# A nanobody against a DUF1840 domain-containing protein

A leucine on a helix of the target, a DUF1840 domain-containing protein from Sutterellaceae, lay at the heart of the modelled site, where side chains from the nanobody's binding loops (CDRs) converged.

Target sequence: MALIEFRSKAAAGFYMMPASFSQVCKVWGRGYSEQGSIPPEDLPDLITRLEAAVKLEKERLAEEKRQQELEEKQSSRYLSYAEEDEREKKRTEAAQRVPFSVRVYPLLEMMKKSQDAGVSIMWGVP

Starting nanobody: QLQLQESGPGLVKPSETLSLTCTVSGGSVSSSSSILGWIRQPPGKGLEWIGHIYFGGYTDYNPSLENRVTISVDTSKNQFSLKLSSVTAADTAVYYCARYDYKEDDRIHRGQGTLVTVSS

The predicted pose of the binder on its target:
């Protein structure tokens, strides 16, 4: 599946996986399209929507981390070899996941710079 | 002031659908800046995100639940709801509704929670 290329006169271009951009479109309340544009007058609301979604994810991930650390502390003296191996697999899998907040950072930067410069953002498949 | 109250049956039989409603007072469920959601806490475990719904009806669900979850909004009653189908004992939890309106407040507000037990 082809990457989506984002362009703006105010910022360096970048690429995003279609799955990540599909999540962005859900947050924006817009249908997914492999081609499109955002005029500068729409940027403030769409930036705020993404920032709200990023805040929710960060708070959820912080709570999950607190609970994982508590469970590890409470159960550390009773773990078997199998239980310790399972915990290590979970840590490895979690470390491989890239949060939405990290994946959308380049787009948020482009949107903010484009808003400040009064220019559009465009995207498409190269 | 903003208040959220969960309501619904406290006991649900296995394989049936868990259905909960959140009634909002002191704020609107139809604001374009509101994000409405559900979380749960199974006994002895941490909080688990179920999902949330944005203005316009777009939803984002926990992947582990997404084939069983529906979140919807009833603007005429200022309510939103959770339906979780095909429940098992693993779905026993305290369920909380939550609201975040990023233009009104930088806090996520949630209800006091309601225990739902899945049992024969």
């Amino acid at each position: 599946m082809a990457l989506i290329e984002f362009r703006s006169k105010a910022a360096a271009g970048f690429y995003m996986m279609p799955a990540s951009f599909s999540q962005v479109c859900k947050v924006w309340g817009r249908g997914y399209s492999e081609q499109g544009s955002i005029p500068p007058e729409d940027l403030p609301d769409l930036i705020t929507r993404l920032e709200a979604a990023v805040k929710l994810e960060k708070e959820r991930l912080a709570e999950e981390k607190r609970q994982q650390e508590l469970e590890e502390k409470q159960s550390s003296r009773y773990l078997s070899y199998a239980e310790e191996d399972e915990r290590e697999k979970k840590r490895t899998e979690a470390a491989q996941r890239v949060p939405f907040s990290v994946r959308v950072y380049p787009l948020l930067e482009m949107m903010k710079k484009s808003q400040d410069a009064g220019v559009s953002i465009m995207w498409g498949v190269p | 002031q903003l208040q959220l109250q969960e309501s619904g049956p406290g006991l649900v039989k296995p394989s049936e659908t868990l259905s909960l409603t959140c009634t909002v007072s002191g704020g609107s469920v139809s604001s374009s800046s509101s994000i409405l959601g559900w979380i749960r806490q199974p006994p002895g475990k941490g909080l688990e995100w179920i999902g949330h719904i944005y203005f316009g009806g777009y939803t984002d669900y926990n992947p582990s639940l997404e084939n069983r979850v529906t979140i919807s909004v009833d603007t005429s009653k200022n309510q939103f709801s959770l339906k979780l189908s095909s429940v098992t004992a693993a779905d026993t939890a305290v369920y909380y509704c939550a609201r975040y309106d990023y233009k009104e407040d930088d806090r996520i507000h949630r209800g006091q929670g309601t225990l739902v037990t899945v049992s024969s």

Numbering ran sequentially along each chain, not by an antibody scheme. That leucine, Leu56, met binder Ile35, His52, Tyr100 and Ile108, while the binder's framework residues Leu47 and Trp49 rested against target Glu63 and Arg60, respectively.

Each variant was made by mutating the best binder so far, called the parent. All structures and changes in binding were computed, and none was checked by measurement.

## Variant 1: p.His52Lys, p.Tyr54Ile, p.Thr59Asp, p.Tyr102Gln

In CDR2, His52 lay against target Leu56, Tyr54 covered Val27 and Ala53, and Thr59 grazed Lys26. In CDR3, Tyr102 covered target Thr48, Arg49 and Ala52. The mutated binder was predicted to bind less avidly than the parent. It could not be placed reliably on the target. Losing three rings probably cost packing, but no single mutation could be blamed.

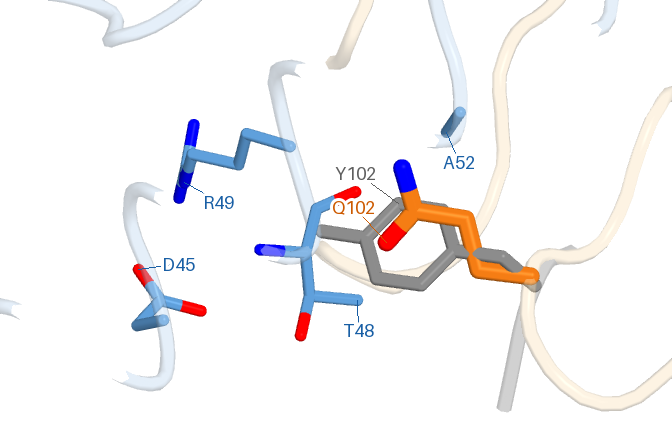
Mutation p.Tyr102Gln overlaid on the parent's pose, with the old side chain gray, the new one orange, and target Asp45, Thr48, Arg49 and Ala52 blue. Throughout, dashed lines are the polar contacts of just the one model drawn; the text follows the consensus of the predictions, so the two can differ.

## Variant 2: p.Tyr58Glu

Tyr58 of CDR2 rested on target Lys26, Gly29 and Arg30. With glutamate there, the modelled hold was looser than the parent's. No dependable arrangement emerged. Although an acid might seem suited to basic neighbours, the ring's broad surface apparently mattered more.

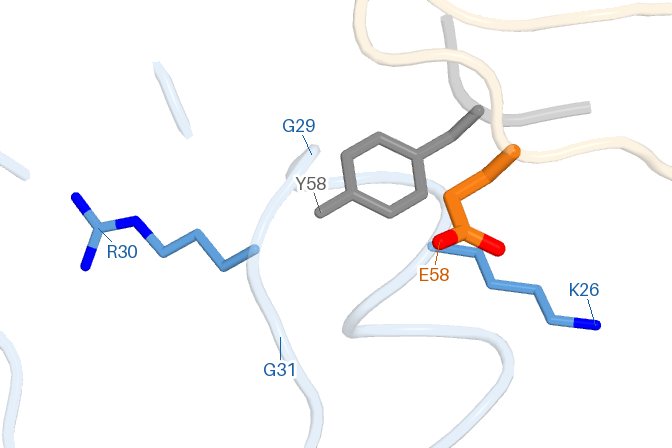
Mutation p.Tyr58Glu beside target Lys26, Gly29, Arg30 and Gly31.

## Variant 3: p.Ser34Tyr, p.Tyr102Ile

Ser34 of CDR1 had no lasting target contact, whereas Tyr102 spanned target Thr48, Arg49 and Ala52. Predicted affinity was lower than the parent's. The new contacts were uncertain, and the effects of the two mutations could not be separated.

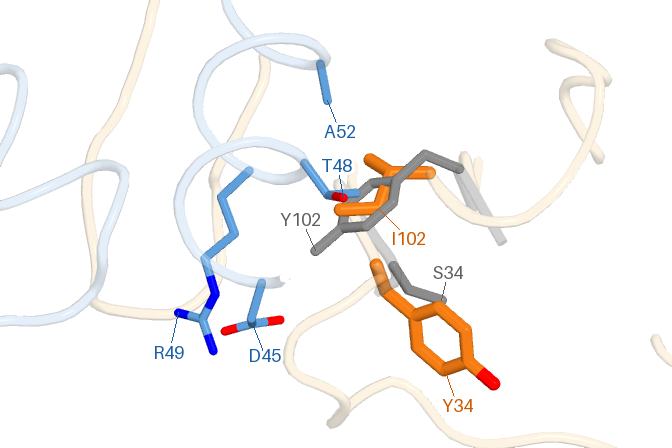
Mutations p.Tyr102Ile and p.Ser34Tyr with target Asp45, Thr48, Arg49 and Ala52.

## Variant 4: p.Leu36Trp

Leu36 of CDR1 did not steadily touch the target. Tryptophan in its place impaired computed binding. The complex was poorly defined, but the bulky indole may have disturbed the nanobody's own packing.

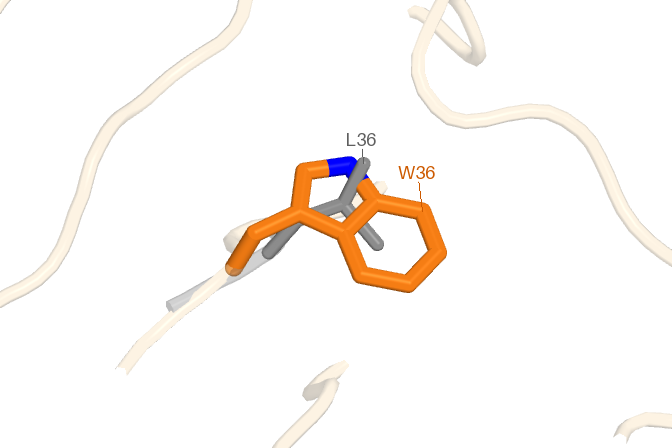
Mutation p.Leu36Trp, with no target residue near enough to draw.

## Variant 5: p.Ser32Asn, p.Ile35Tyr, p.Tyr58Asn, p.Tyr100Val

In CDR1, Ser32 brushed target Arg49 and Ile35 met Leu56. Binder Tyr58 covered the patch around target Lys26, and Tyr100 of CDR3 lay across target Ala52, Lys55 and Leu56. This variant was expected to bind less avidly than the parent. Its placement was unresolved, though shrinking two contacting tyrosines plausibly contributed.

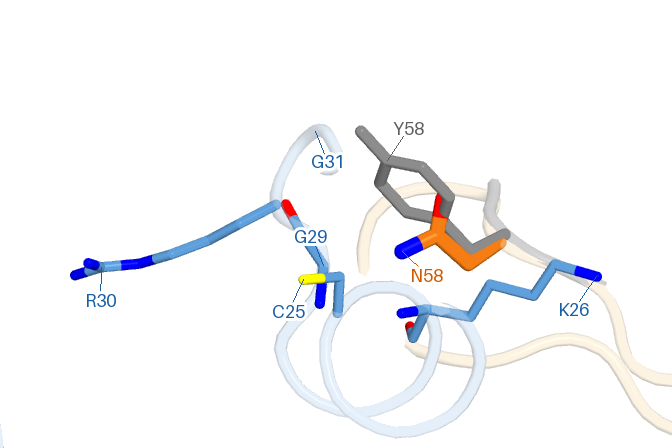
Mutation p.Tyr58Asn overlaid on the parent's pose, near target Lys26, Gly29 and Arg30.

## Variant 6: p.Tyr102Phe

This mutation removed only the hydroxyl from the ring lying on target Thr48, Arg49 and Ala52. Judged against the parent, the predicted hold was firmer, and the variant became the new parent. Phe102 kept the same partners, and binder Ser32 gained a backbone hydrogen bond with target Arg49. The patch probably preferred a nonpolar group, since a hydroxyl is costly to bury without a good partner.

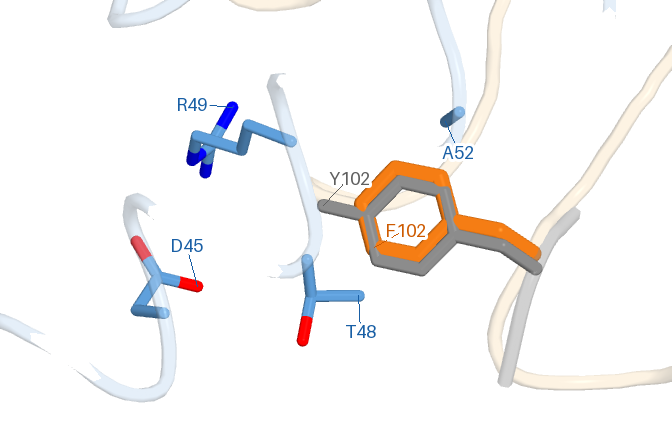
Mutation p.Tyr102Phe beside target Asp45, Thr48, Arg49 and Ala52.

## Variant 7: p.Ser34Tyr, p.Tyr100Gln, p.Phe102Tyr, p.Asp106Ser

Binder Ser34 had no steady partner, Tyr100 and Phe102 lined the target helix from Thr48 to Leu56, and Asp106 of CDR3 shared a backbone hydrogen bond with target Lys55. Computed affinity was far lower than the parent's. No trustworthy geometry resulted. Losing the ring at 100 and restoring the hydroxyl at 102 were both plausible causes.

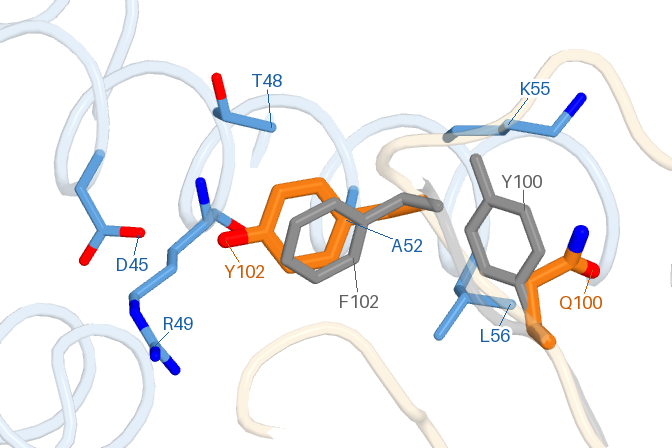
Mutations p.Phe102Tyr and p.Tyr100Gln overlaid on the parent's pose, near target Thr48, Arg49, Ala52, Lys55 and Leu56.

## Variant 8: p.Tyr100Asp

Here only Tyr100, which covered target Ala52, Lys55 and Leu56, was changed. Aspartate severely impaired predicted binding. The binder found no convincing position, probably because a short, charged side chain could not replace a ring on this largely nonpolar surface.

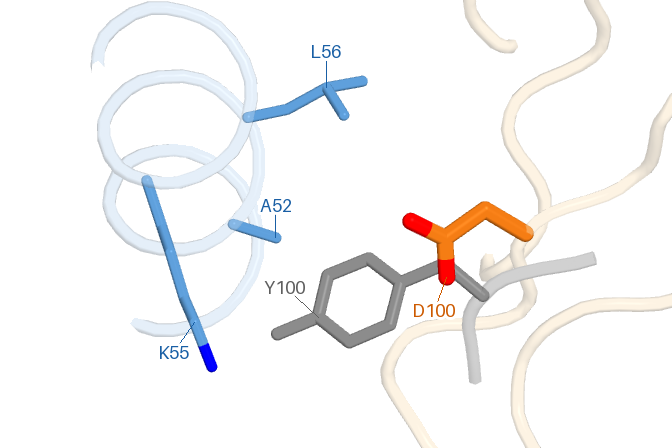
Mutation p.Tyr100Asp beside target Ala52, Lys55 and Leu56.

## Variant 9: p.Phe55Pro, p.Asp105Ser

Phe55 of CDR2 only skimmed target Arg49, and Asp105 of CDR3 had no stable contact. The double mutant was predicted to bind more avidly than the parent, and both mutations were carried forward. Pro55 still skimmed Arg49 and Ser105 remained free, so contacts did not explain the gain. Proline may have steadied its loop.

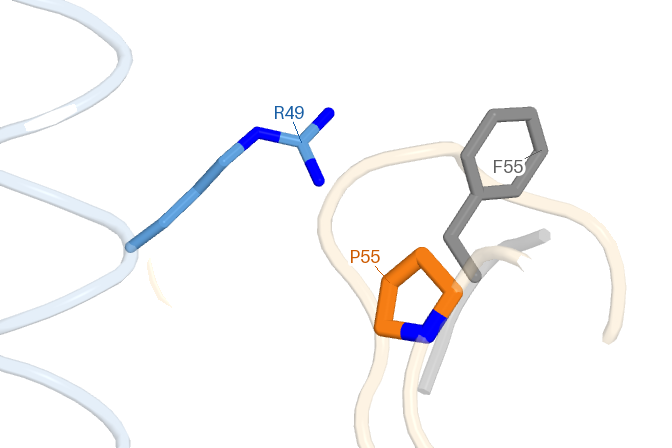
Mutation p.Phe55Pro beside target Arg49.

## Variant 10: p.Leu36Trp

In the new parent, Leu36 still lacked a steady target partner. With tryptophan, the modelled hold was far looser. Trp36 made no lasting contact either, again suggesting an indirect effect on the nanobody's shape.

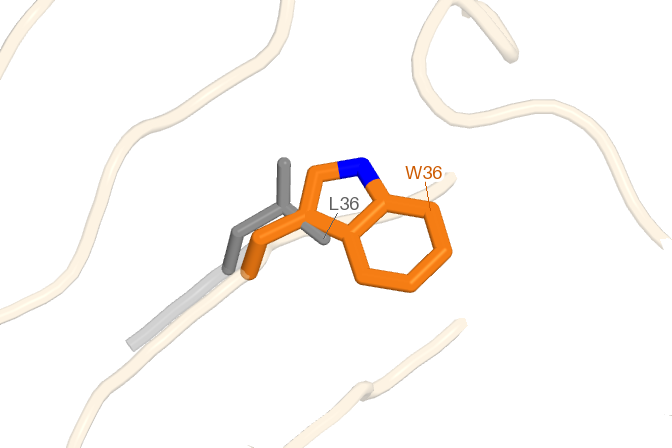
Mutation p.Leu36Trp, with no target residue within drawing range.

## Variant 11: p.Ser34Tyr, p.Thr59Ile, p.Phe102Ile, p.Ile108Asp

Binder Ser34 and Thr59 had no steady contacts, Phe102 covered target Thr48, Arg49 and Ala52, and Ile108 of CDR3 met target Leu56. Predicted affinity was higher, and this variant became the parent.

Tyr34 and Ile59 remained without steady partners, Ile102 kept target Thr48 and Ala52, and Asp108 grazed target Lys55. Binder Lys103 now leaned on target Thr48, and Ser105 on Lys55. Meanwhile, binder Ser32 lost its hydrogen bond, and Tyr100 released target Ala52 and Lys55. CDR3 seemed to have settled differently, though no single mutation could be credited. Tyr34 and Ile102 had fared worse in variant 3, so their value probably depended on context.

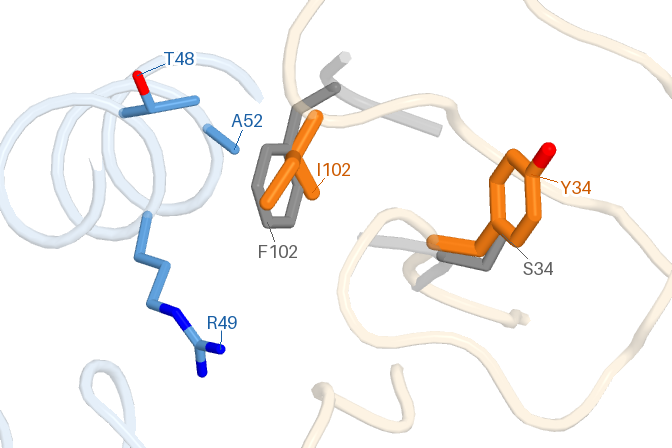
Mutations p.Phe102Ile and p.Ser34Tyr with target Thr48, Arg49 and Ala52.

## Variant 12: p.Glu104Arg

Glu104 of CDR3 had no regular target partner. Reversing its charge left computed binding about the same, and the parent was kept. Arg104 was equally unengaged, which probably explained the tolerance.

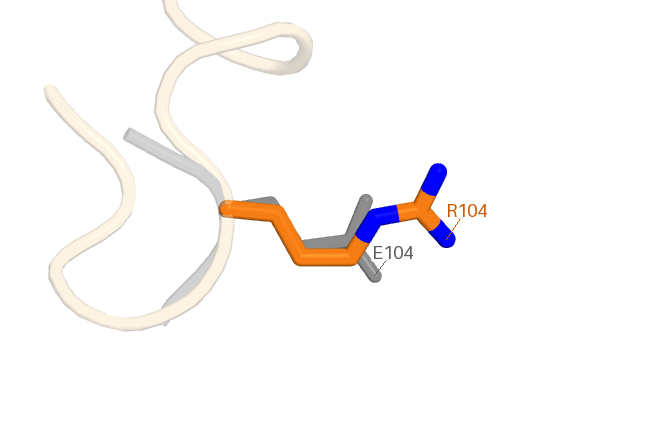
Mutation p.Glu104Arg, with no target residue close enough to show.

## Variant 13: p.Ile102Gly

Ile102 sat against target Thr48 and Ala52. With glycine, the binder was expected to bind less avidly than the parent. Gly102 scarcely reached either residue. Binder Ser32 gained a hydrogen bond to target Asp45, and Ile35 reached Ala52, but these apparently did not repay the lost nonpolar bulk.

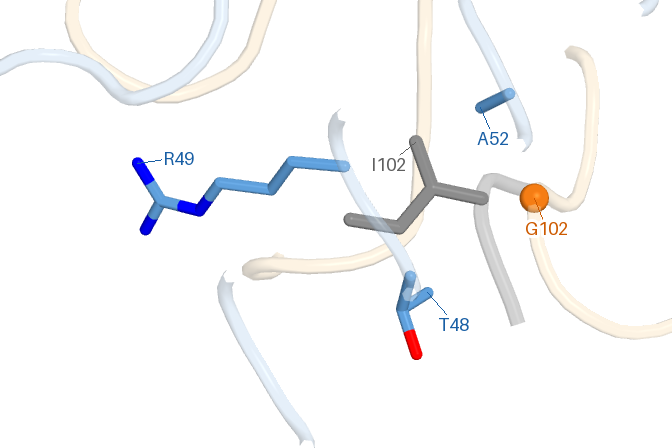
Mutation p.Ile102Gly beside target Thr48, Arg49 and Ala52.

## Variant 14: p.Ser33Asn

Ser33 of CDR1 made no persistent target contact. The variant's predicted hold was neither clearly firmer nor looser, so the parent stayed. Asn33 also found no partner, consistent with a mild polar exchange outside the interface.

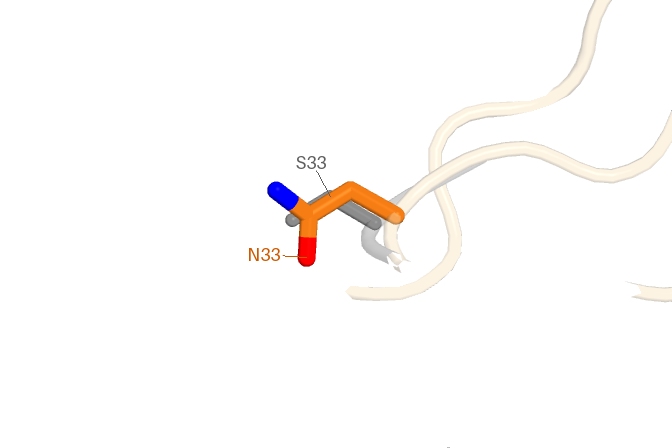
Mutation p.Ser33Asn, with no target residue near enough to draw.

## Variant 15: p.Tyr100Phe

In this parent, Tyr100 rested on target Leu56 alone. Without its hydroxyl, modelled affinity was far lower. Phe100 had no steady contact, and binder Lys103 lost target Thr48. The hydroxyl may have helped position CDR3, although no hydrogen bond from it to the target was seen. The same exchange had helped at position 102, so the two tyrosines evidently served different roles.

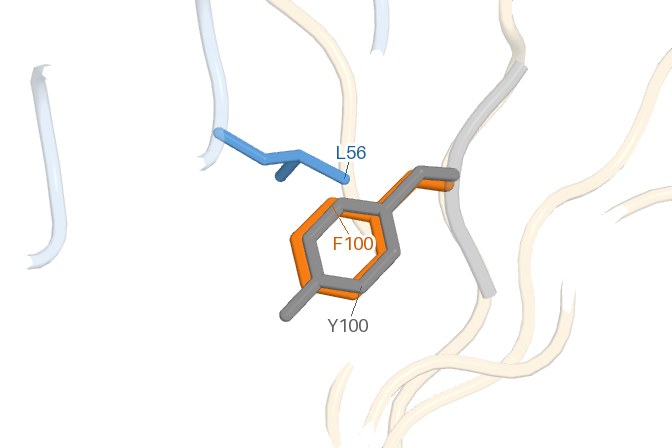
Mutation p.Tyr100Phe beside target Leu56.

## Variant 16: p.Pro55Gln, p.Ile102Tyr

Binder Pro55 lightly touched target Gly29 and Arg49, while Ile102 met Thr48 and Ala52. Together, the mutations greatly impaired predicted binding. Gln55 additionally brushed target Lys26 and Tyr102 added Arg49, but binder Lys103 and Ser105 lost their packing. The larger ring may have displaced CDR3, or losing proline may have loosened CDR2.

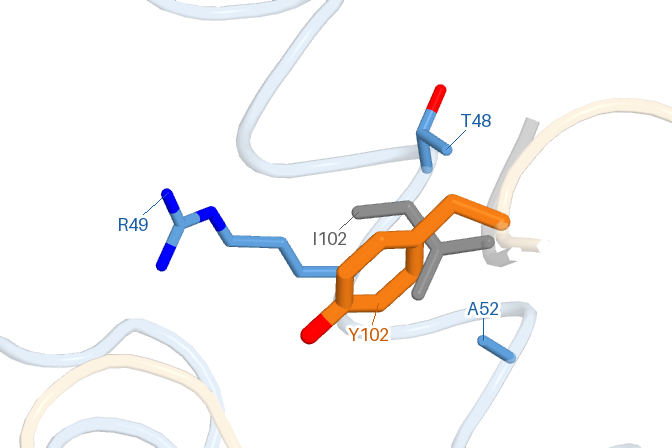
Mutation p.Ile102Tyr beside target Thr48, Arg49 and Ala52.

## Variant 17: p.Ile102Tyr, p.Glu104Arg, p.Arg107Ser, p.Asp108Tyr

Within CDR3, Ile102 met target Thr48 and Ala52, Asp108 grazed target Lys55, and Glu104 and Arg107 had no steady partners. The variant was predicted to bind far less avidly than the parent.

Tyr102 added packing and a hydrogen bond with target Arg49, while the other new residues made no lasting contact. Binder Ser32 regained its backbone bond with Arg49, and Lys103 formed a salt bridge with target Asp45. Yet Lys103 and Ser105 again lost their packing, which the added polar links, competing with water, perhaps could not replace.

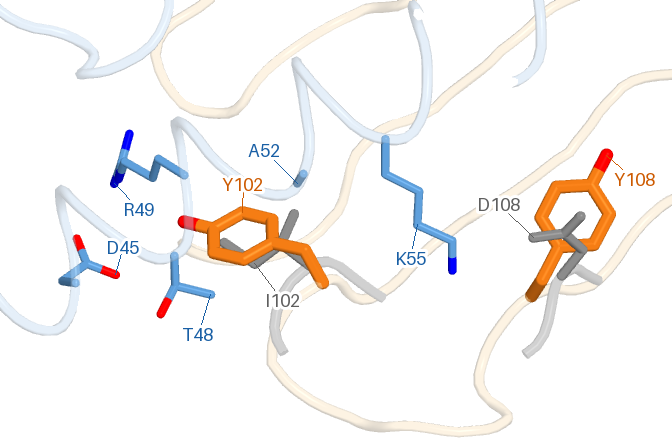
Mutations p.Ile102Tyr and p.Asp108Tyr with target Asp45, Thr48, Arg49, Ala52 and Lys55.

## Variant 18: p.Pro55Phe, p.Ile102Phe, p.Ser105Asp, p.Asp108Ile

Binder Pro55 skimmed target Gly29 and Arg49, and Ile102 met Thr48 and Ala52. Binder Ser105 leaned on target Lys55, which Asp108 grazed. With earlier residues restored at these positions, the computed hold was far looser than the parent's. No reliable complex emerged. This sequence was variant 6 plus Tyr34 and Ile59, suggesting that those two were not sufficient for the gain in variant 11.

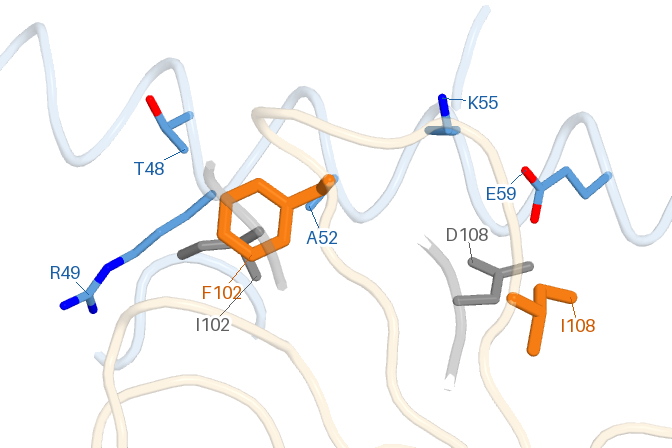
Mutations p.Ile102Phe and p.Asp108Ile with target Thr48, Arg49, Ala52, Lys55 and Glu59.

## The final design

Variant 11 was best overall, with predicted binding far better than the start's and an interface modelled with moderate confidence. It carried p.Ser34Tyr, p.Phe55Pro, p.Thr59Ile, p.Tyr102Ile, p.Asp105Ser and p.Ile108Asp.

Final sequence: QLQLQESGPGLVKPSETLSLTCTVSGGSVSSSSYILGWIRQPPGKGLEWIGHIYPGGYIDYNPSLENRVTISVDTSKNQFSLKLSSVTAADTAVYYCARYDIKESDRDHRGQGTLVTVSS

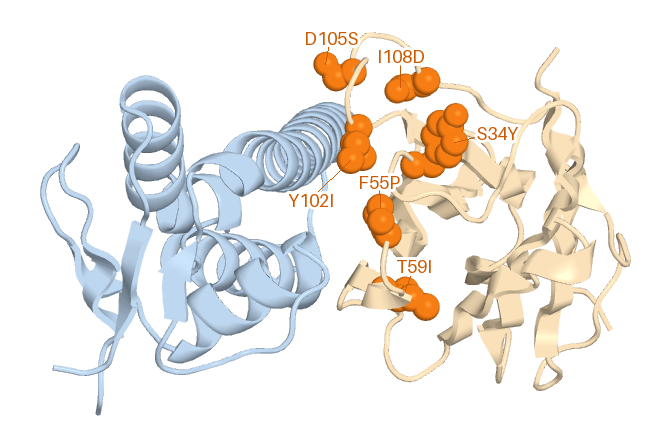
The whole final complex, with the target pale blue, the binder pale orange, and side chains differing from the start as orange spheres.

## What this target wanted from a binder

The predictions favored surrounding target Leu56 with binder Ile35, His52 and Tyr100, while Tyr54 covered target Val27 and Ala53, and Tyr58 covered Lys26. Target Arg60 received packing from binder Trp49, a hydrogen bond from His52 and a salt bridge from Asp60. Framework Gly46 and Leu47 made backbone hydrogen bonds with target Gln67 and Glu63. Of these binder positions, only 58 and 100 were tested singly, and both preferred tyrosine.

At binder position 102, the predictions favored a nonpolar side chain over target Thr48 and Ala52. Isoleucine served best in the company of Pro55, Ser105 and Asp108, with Lys103 and Ser105 lying against the helix. Binder positions 33 and 104 tolerated the changes tried. The predictions argued against tryptophan at 36, glutamate at 58, aspartate or even phenylalanine at 100, and glycine or a return to tyrosine at 102.